Fitting a nanobody to the strands of CcmA

The surface this nanobody covers is a set of strands and neighbouring loops on the cell shape determination protein CcmA from Candidatus Komeilibacteria. It mixes exposed hydrophobic side chains with acidic and basic ones. All structures and outcomes here are computed, and none is confirmed by experiment.

Target sequence: MFQNPPQTQKDKGSAETFIGPSVKLEGNFSGEGDVVIEGVMTGNLATKGDIRVGQGASIEAEVRSKNALIAGKVKGNITIGGHLKLASSAIINGDIRTFSLAIDEGAVVNGKIIMGKEKPIKDALSSDMPVDKSKA

Starting nanobody: EVQLVESGGGVVQPGGSLRLSCAASGSIAGARQTAWYRQAPGKQRELVALILRSGSTNSADSVKGRFTISRVNAKDTVYLQMNSLRPEDTALYYCYMWDVRSSSFNEYWGQGTLVTVSS

Predicted complex (target, then binder):
Amino acid sequence: MFQNPPQTQKDKGSAETFIGPSVKLEGNFSGEGDVVIEGVMTGNLATKGDIRVGQGASIEAEVRSKNALIAGKVKGNITIGGHLKLASSAIINGDIRTFSLAIDEGAVVNGKIIMGKEKPIKDALSSDMPVDKSKA
Amino acid sequence: EVQLVESGGGVVQPGGSLRLSCAASGSIAGARQTAWYRQAPGKQRELVALILRSGSTNSADSVKGRFTISRVNAKDTVYLQMNSLRPEDTALYYCYMWDVRSSSFNEYWGQGTLVTVSS
Repeated sequence: MFQNPPQTQKDKGSAETFIGPSVKLEGNFSGEGDVVIEGVMTGNLATKGDIRVGQGASIEAEVRSKNALIAGKVKGNITIGGHLKLASSAIINGDIRTFSLAIDEGAVVNGKIIMGKEKPIKDALSSDMPVDKSKA
Repeated sequence: EVQLVESGGGVVQPGGSLRLSCAASGSIAGARQTAWYRQAPGKQRELVALILRSGSTNSADSVKGRFTISRVNAKDTVYLQMNSLRPEDTALYYCYMWDVRSSSFNEYWGQGTLVTVSS
């Protein structure tokens, strides 16, 4: 019988995260491993691993990952370093930046899609913003 | 391309047990996720249980303590042991796999196997 043994998270990608169907999570998530979301999330979602957004999941967040498979709803911008797959049930409202994209028949994307390699975006705090046109 | 074929469904009385099997046409070792979902008449498909790549398992609250997911990589097969079955467990049960190995960045669904729990 296993007891609650101390667990180290030394392996890259070993910190897997599962957000179940009845879970509503608010805030900023930053992780190293794969993330599977079947519930609701708002805020920011980033990992060095892969993300799967299940068919019943609803995400209102900025999403960043290595690869992603999305079958649910995402409202927000999606930045994928590698491959993004949109299942037929996916509904995306926001812009997509990814190296490569596969879209199943029936998926919906309302936003811009930019594909191919792109330089990392610098922190907003490290760039001066003297004039802001965010009113439109 | 991986195909998933479920078996083991049937009609059982409340309190009974069933074991579902899902045979994959390709390797399941290293898959990001293998899982069972179910869809009852008039309801949305819902997660029943899953296994992450590490072997960590999670189950829906409604089946905790009664259902156990497992897999045998050498047989490329995922199982769902269902005990203490209730009428509300009546549904079409689907096998699922999410795989990003090699060029297979896809999710795969089986055709489903029907479980009917009748009083």

Residues are numbered sequentially along each chain, not by an antibody scheme. The nanobody's first binding loop, CDR1, lies by target Asp34, Asp50 and Arg52, while CDR2 covers target Glu16 and Phe18. CDR3 reaches from target Arg52 across Leu69 to His83 and Lys85. Each step alters the working design, meaning the best design so far, and is compared with it.

Step 1. Problem: Is it worth changing the binder's phenylalanine 105 to glutamine?

Solution: Probably, yes. A gain in binding is predicted. In CDR3, Phe105 rests against target Asn67, Ala68, Leu69, His83 and Lys85, and Gln105 keeps all of these except Asn67. This partly polar patch may suit a flexible, polar side chain better than a rigid ring. Gln105 enters the working design.

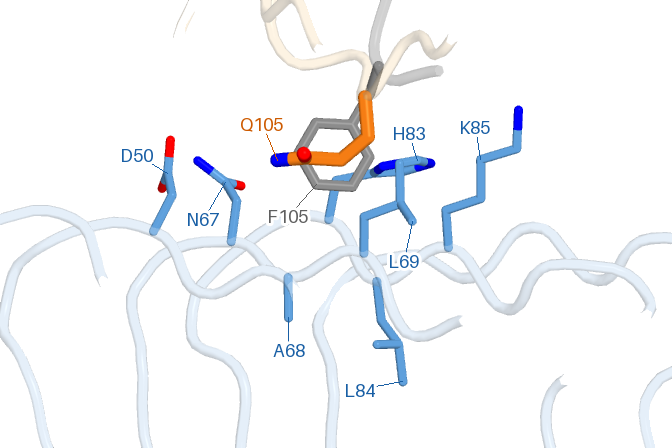
Phenylalanine 105 to glutamine, with the old side chain in gray, the new one in orange, and target residues including Leu69, His83 and Lys85 in blue. Throughout, dashed lines are the polar contacts of just the one model drawn; the text follows the consensus of the predictions, so the two can differ.

Step 2. Problem: True or false: changing leucine 52 to phenylalanine makes the nanobody a weaker binder.

Solution: True, it is predicted to become weaker. Leu52 in CDR2 touches target Glu16 and Val36, and the ring also reaches Asp34. However, the binder shifts: its Arg53 and Ser54 lose their backbone hydrogen bonds to target Glu16, although its Ser56 gains a hydrogen bond there. The extra bulk seems to displace the loop, and Leu52 stays.

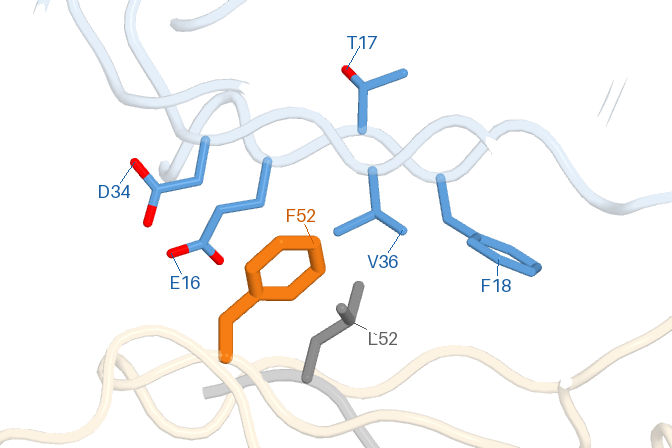
Leucine 52 to phenylalanine, beside target Glu16, Asp34 and Val36.

Step 3. Problem: Is binding diminished by changing serine 103 to glycine and glutamine 105 to valine?

Solution: No; the prediction is that it is enhanced. Binder position 103 only grazes target His83 before and after, and Val105 meets the same target residues as glutamine did. Nearby, binder Val100 gains contact with target Asn67, while a few contacts elsewhere lapse. Compact valine may fit well by target Leu69, and glycine may relax CDR3, but neither can be credited alone. Both are carried forward.

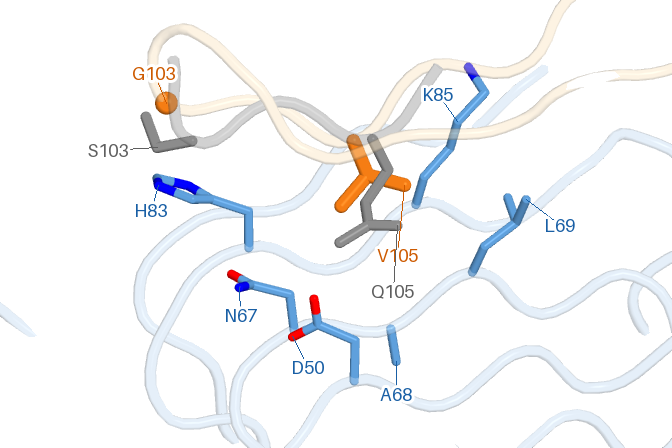
Serine 103 to glycine and glutamine 105 to valine, near target Leu69, His83 and Lys85.

Step 4. Problem: The claim is that changing serine 54 to glycine gives a better binder than the working design. Agree or disagree?

Solution: Disagree; modelled binding is about equal. This CDR2 position loses its side-chain hydrogen bond to target Glu16 but keeps the backbone one. Binder Ser56 forms new hydrogen bonds to that glutamate, which may compensate, while binder Arg32 loses its salt bridge to target Asp34. Ser54 is retained.

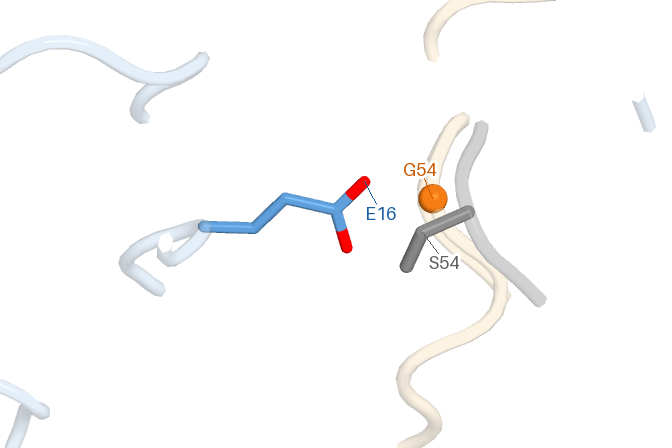
Serine 54 to glycine at target Glu16, with the old binder overlaid on the new placement.

Step 5. Problem: Is binding worse or better after changing arginine 32 to glycine?

Solution: Worse, as computed. Arg32 in CDR1 forms salt bridges with target Asp34 and Asp50, whereas glycine makes no lasting contact. The likely cost is the loss of a positive partner for these two carboxylates. The working design keeps Arg32.

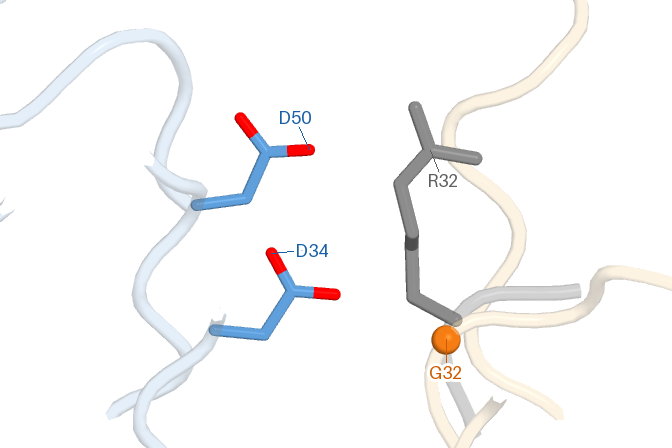
Arginine 32 to glycine, with target Asp34 and Asp50.

Step 6. Problem: Can changing leucine 52 to isoleucine and glycine 103 to asparagine be regarded as beneficial?

Solution: No, the pair is predicted to be detrimental. Ile52 still touches target Glu16 but loses Val36, perhaps because it branches closer to the backbone than leucine. Asn103 settles against target His83 and adds a backbone hydrogen bond to it. Added contacts thus do not guarantee a gain, though the two effects cannot be separated. Neither replacement is kept.

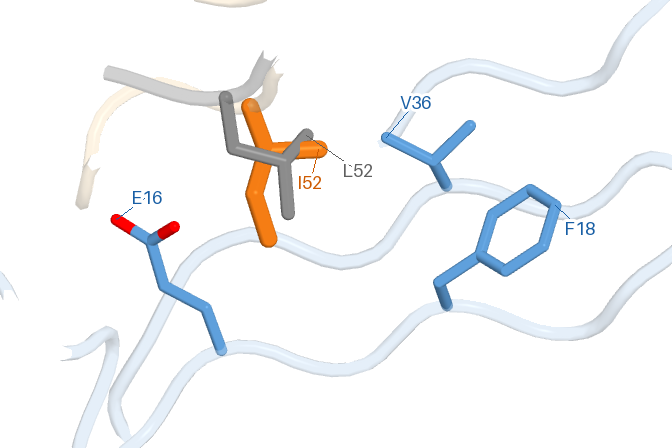
Leucine 52 to isoleucine, near target Glu16, Phe18 and Val36.

Step 7. Problem: Consider changing glutamine 33 to serine along with serine 54 to glycine. Is it worth it?

Solution: Not for binding; little change is expected. Gln33 in CDR1 lies against target Arg52 and hydrogen bonds to it, while the shorter serine merely brushes target Val36. Gly54 again gives up a bond to target Glu16 as binder Ser56 gains one. Since Gly54 alone is about neutral, the glutamine's hydrogen bond appears dispensable. The working design is unchanged.

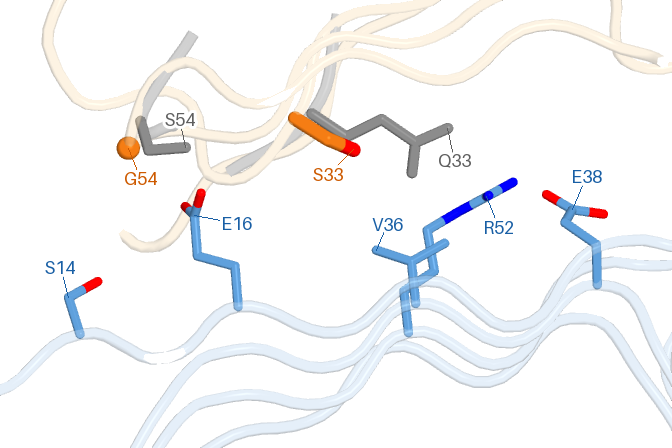
Glutamine 33 to serine and serine 54 to glycine, with target Glu16, Val36 and Arg52.

Step 8. Problem: True or false: changing leucine 50 to methionine and valine 105 to tryptophan weakens binding.

Solution: True, predicted binding is far weaker. Met50 in CDR2 leans on target Phe18 as leucine does. Trp105 reaches target Asn67 and Leu84 but leaves Leu69, and binder Val100 comes away from target Asn67. Crowding by the large ring would agree with step 1, although methionine may share the blame. Both are discarded.

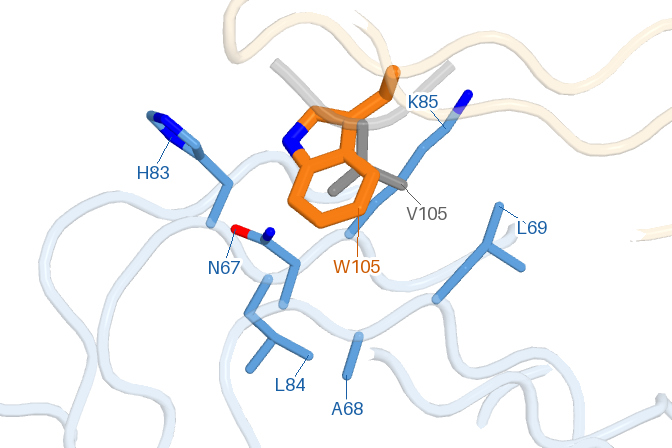
Valine 105 to tryptophan, among target Asn67, Leu69, His83 and Leu84.

Step 9. Problem: Is binding diminished in the variant that takes tryptophan 98 to glutamate and valine 105 to histidine?

Solution: Yes, greatly diminished in the prediction. In the working design, Trp98 of CDR3 covers target Ile51, Arg52 and Leu69, and Val105 covers the adjoining patch. The variant cannot be placed reliably on the target, so its contacts are unknown. Trading a broad ring for a charge over hydrophobic residues is a plausible cause, but histidine may also contribute. Trp98 and Val105 remain.

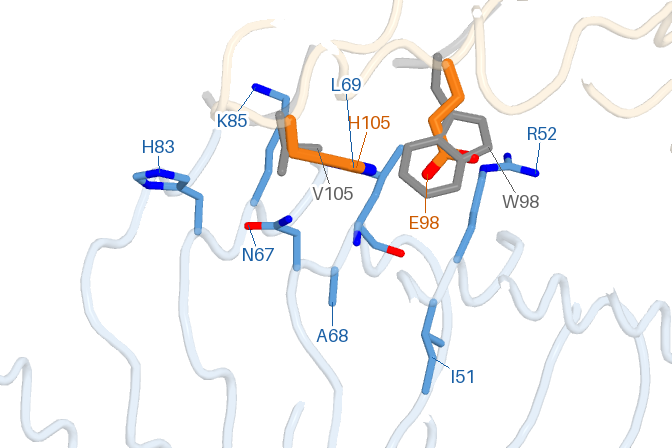
Tryptophan 98 to glutamate and valine 105 to histidine, overlaid on the earlier design's placement by target Ile51, Arg52, Leu69 and His83.

Step 10. Problem: The claim is that changing arginine 32 to phenylalanine improves on the working design. Agree or disagree?

Solution: Disagree; it is expected to bind far worse. The salt bridges to target Asp34 and Asp50 vanish, and the ring finds no stable partner. Together with the glycine result, this suggests that the site needs charge and that bulk is no substitute. Arg32 stays.

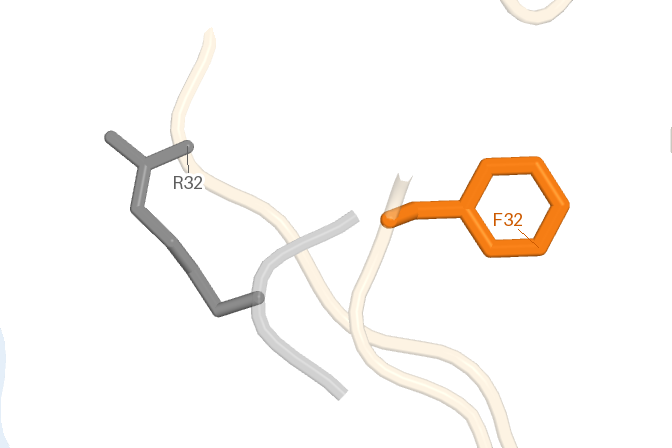
Arginine 32 to phenylalanine, with the old binder overlaid on the new placement and no target residue near enough to draw.

Step 11. Problem: Does changing leucine 52 to alanine make binding worse or better?

Solution: Worse, according to the prediction. Alanine still touches target Glu16 but falls short of Val36, and binder Arg53 loses its backbone hydrogen bond to target Glu16. With both a larger and a smaller side chain faring worse, leucine seems well sized to seat CDR2, and it is retained.

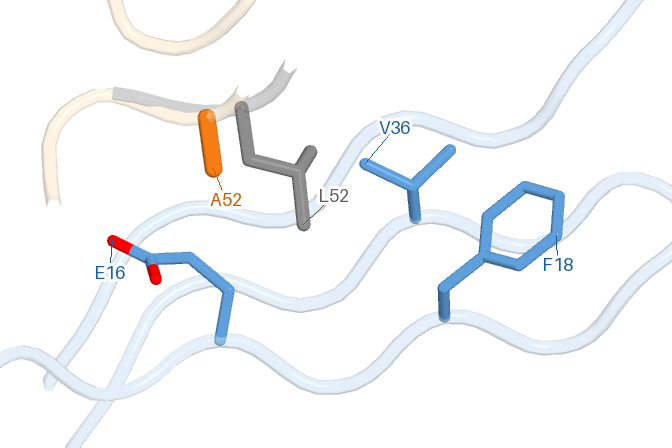
Leucine 52 to alanine, beside target Glu16, Phe18 and Val36.

Step 12. Problem: Can changing tyrosine 96 to arginine be regarded as beneficial for engaging the target?

Solution: No, it is computed to be highly detrimental. Tyr96 in CDR3 lies against target Arg52 and hydrogen bonds to it. The variant has no dependable bound arrangement to inspect, but it removes the ring and would presumably bring two positive charges together. It is dropped.

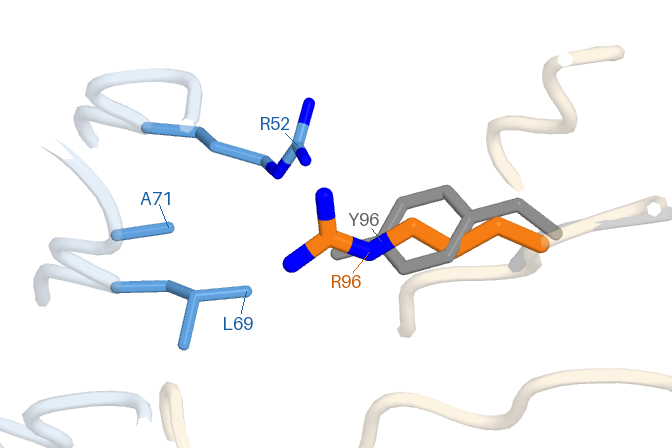
Tyrosine 96 to arginine, overlaid on the earlier design's placement near target Arg52, Leu69 and Ala71.

Step 13. Problem: Would changing tyrosine 96 to alanine be worthwhile?

Solution: Probably not; binding is predicted to fall sharply. Ala96 makes no persistent contact, and binder Arg32, Gln33 and Tyr37 lose polar links to target Asp34, Arg52 and Glu38, respectively. A new salt bridge from binder Glu107 to target Arg52 does not make up for this. Because a neutral replacement also fares badly, the tyrosine itself appears to organize this region. Tyr96 stays.

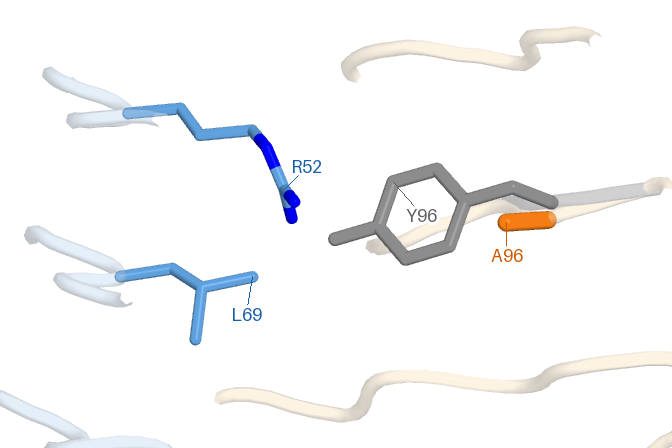
Tyrosine 96 to alanine, with target Arg52 and Leu69.

Step 14. Problem: True or false: changing glutamine 33 to methionine makes the nanobody a weaker binder.

Solution: False, it is predicted to become stronger. Met33 gives up the hydrogen bond to target Arg52 but still lies along that residue, and it also covers target Val36, which binder Leu52 now leaves. Binder Trp98 gains contact with target Asp50. A flexible, nonpolar chain probably suits the valine and the arginine's hydrocarbon stem. Met33 joins the working design.

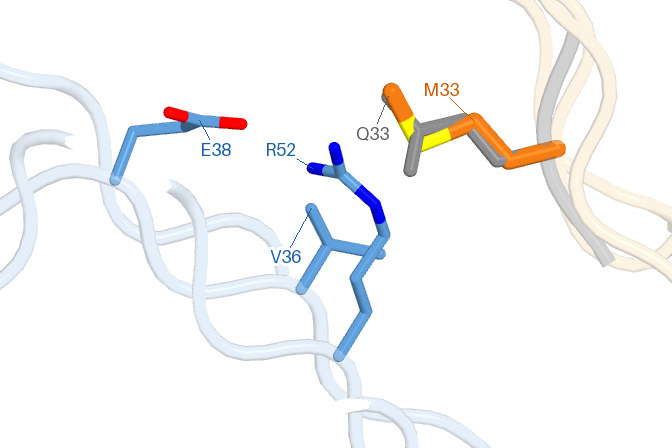
Glutamine 33 to methionine, beside target Val36, Glu38 and Arg52.

Step 15. Problem: Is binding diminished by changing arginine 53 to lysine?

Solution: No, modelled binding is essentially undiminished. Lys53 in CDR2 keeps the backbone hydrogen bond to target Glu16 but loses the salt bridge to target Asp34. That bridge may matter little because binder Arg32 also pairs with the aspartate. With no gain, Arg53 is retained.

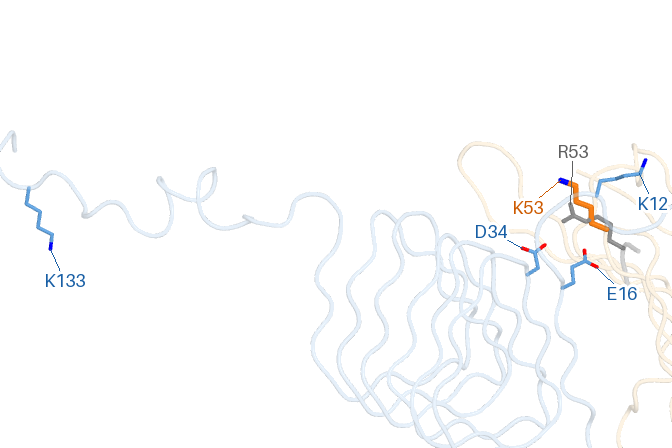
Arginine 53 to lysine, near target Glu16 and Asp34.

The best design overall comes from step 14 and is predicted to bind far better than the start. Its net replacements are glutamine 33 to methionine, serine 103 to glycine and phenylalanine 105 to valine.

Final nanobody: EVQLVESGGGVVQPGGSLRLSCAASGSIAGARMTAWYRQAPGKQRELVALILRSGSTNSADSVKGRFTISRVNAKDTVYLQMNSLRPEDTALYYCYMWDVRSGSVNEYWGQGTLVTVSS

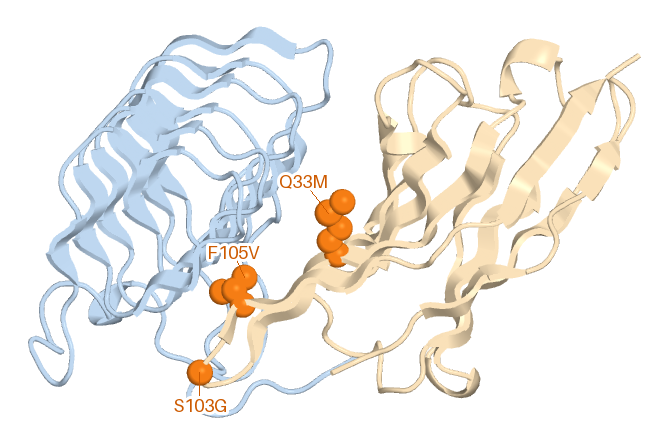
The final complex, with the target in pale blue, the binder in pale orange and side chains that differ from the start as orange spheres.

The predictions favor a binder that surrounds target Arg52 with a tyrosine at position 96 and a flexible, nonpolar methionine at 33, and that meets target Asp34 and Asp50 with an arginine at 32. A broad ring at binder position 98 probably matters too, though it is replaced only as part of a pair. In CDR2, they favor leucine at 52 and backbone hydrogen bonds to target Glu16, while tolerating lysine at 53 or glycine at 54. Near target Leu69 and His83, they favor a compact valine at binder position 105 combined with glycine at 103. They argue against large rings at 52 or 105, shrinking 52, removing the charge at 32 and giving up the tyrosine at 96.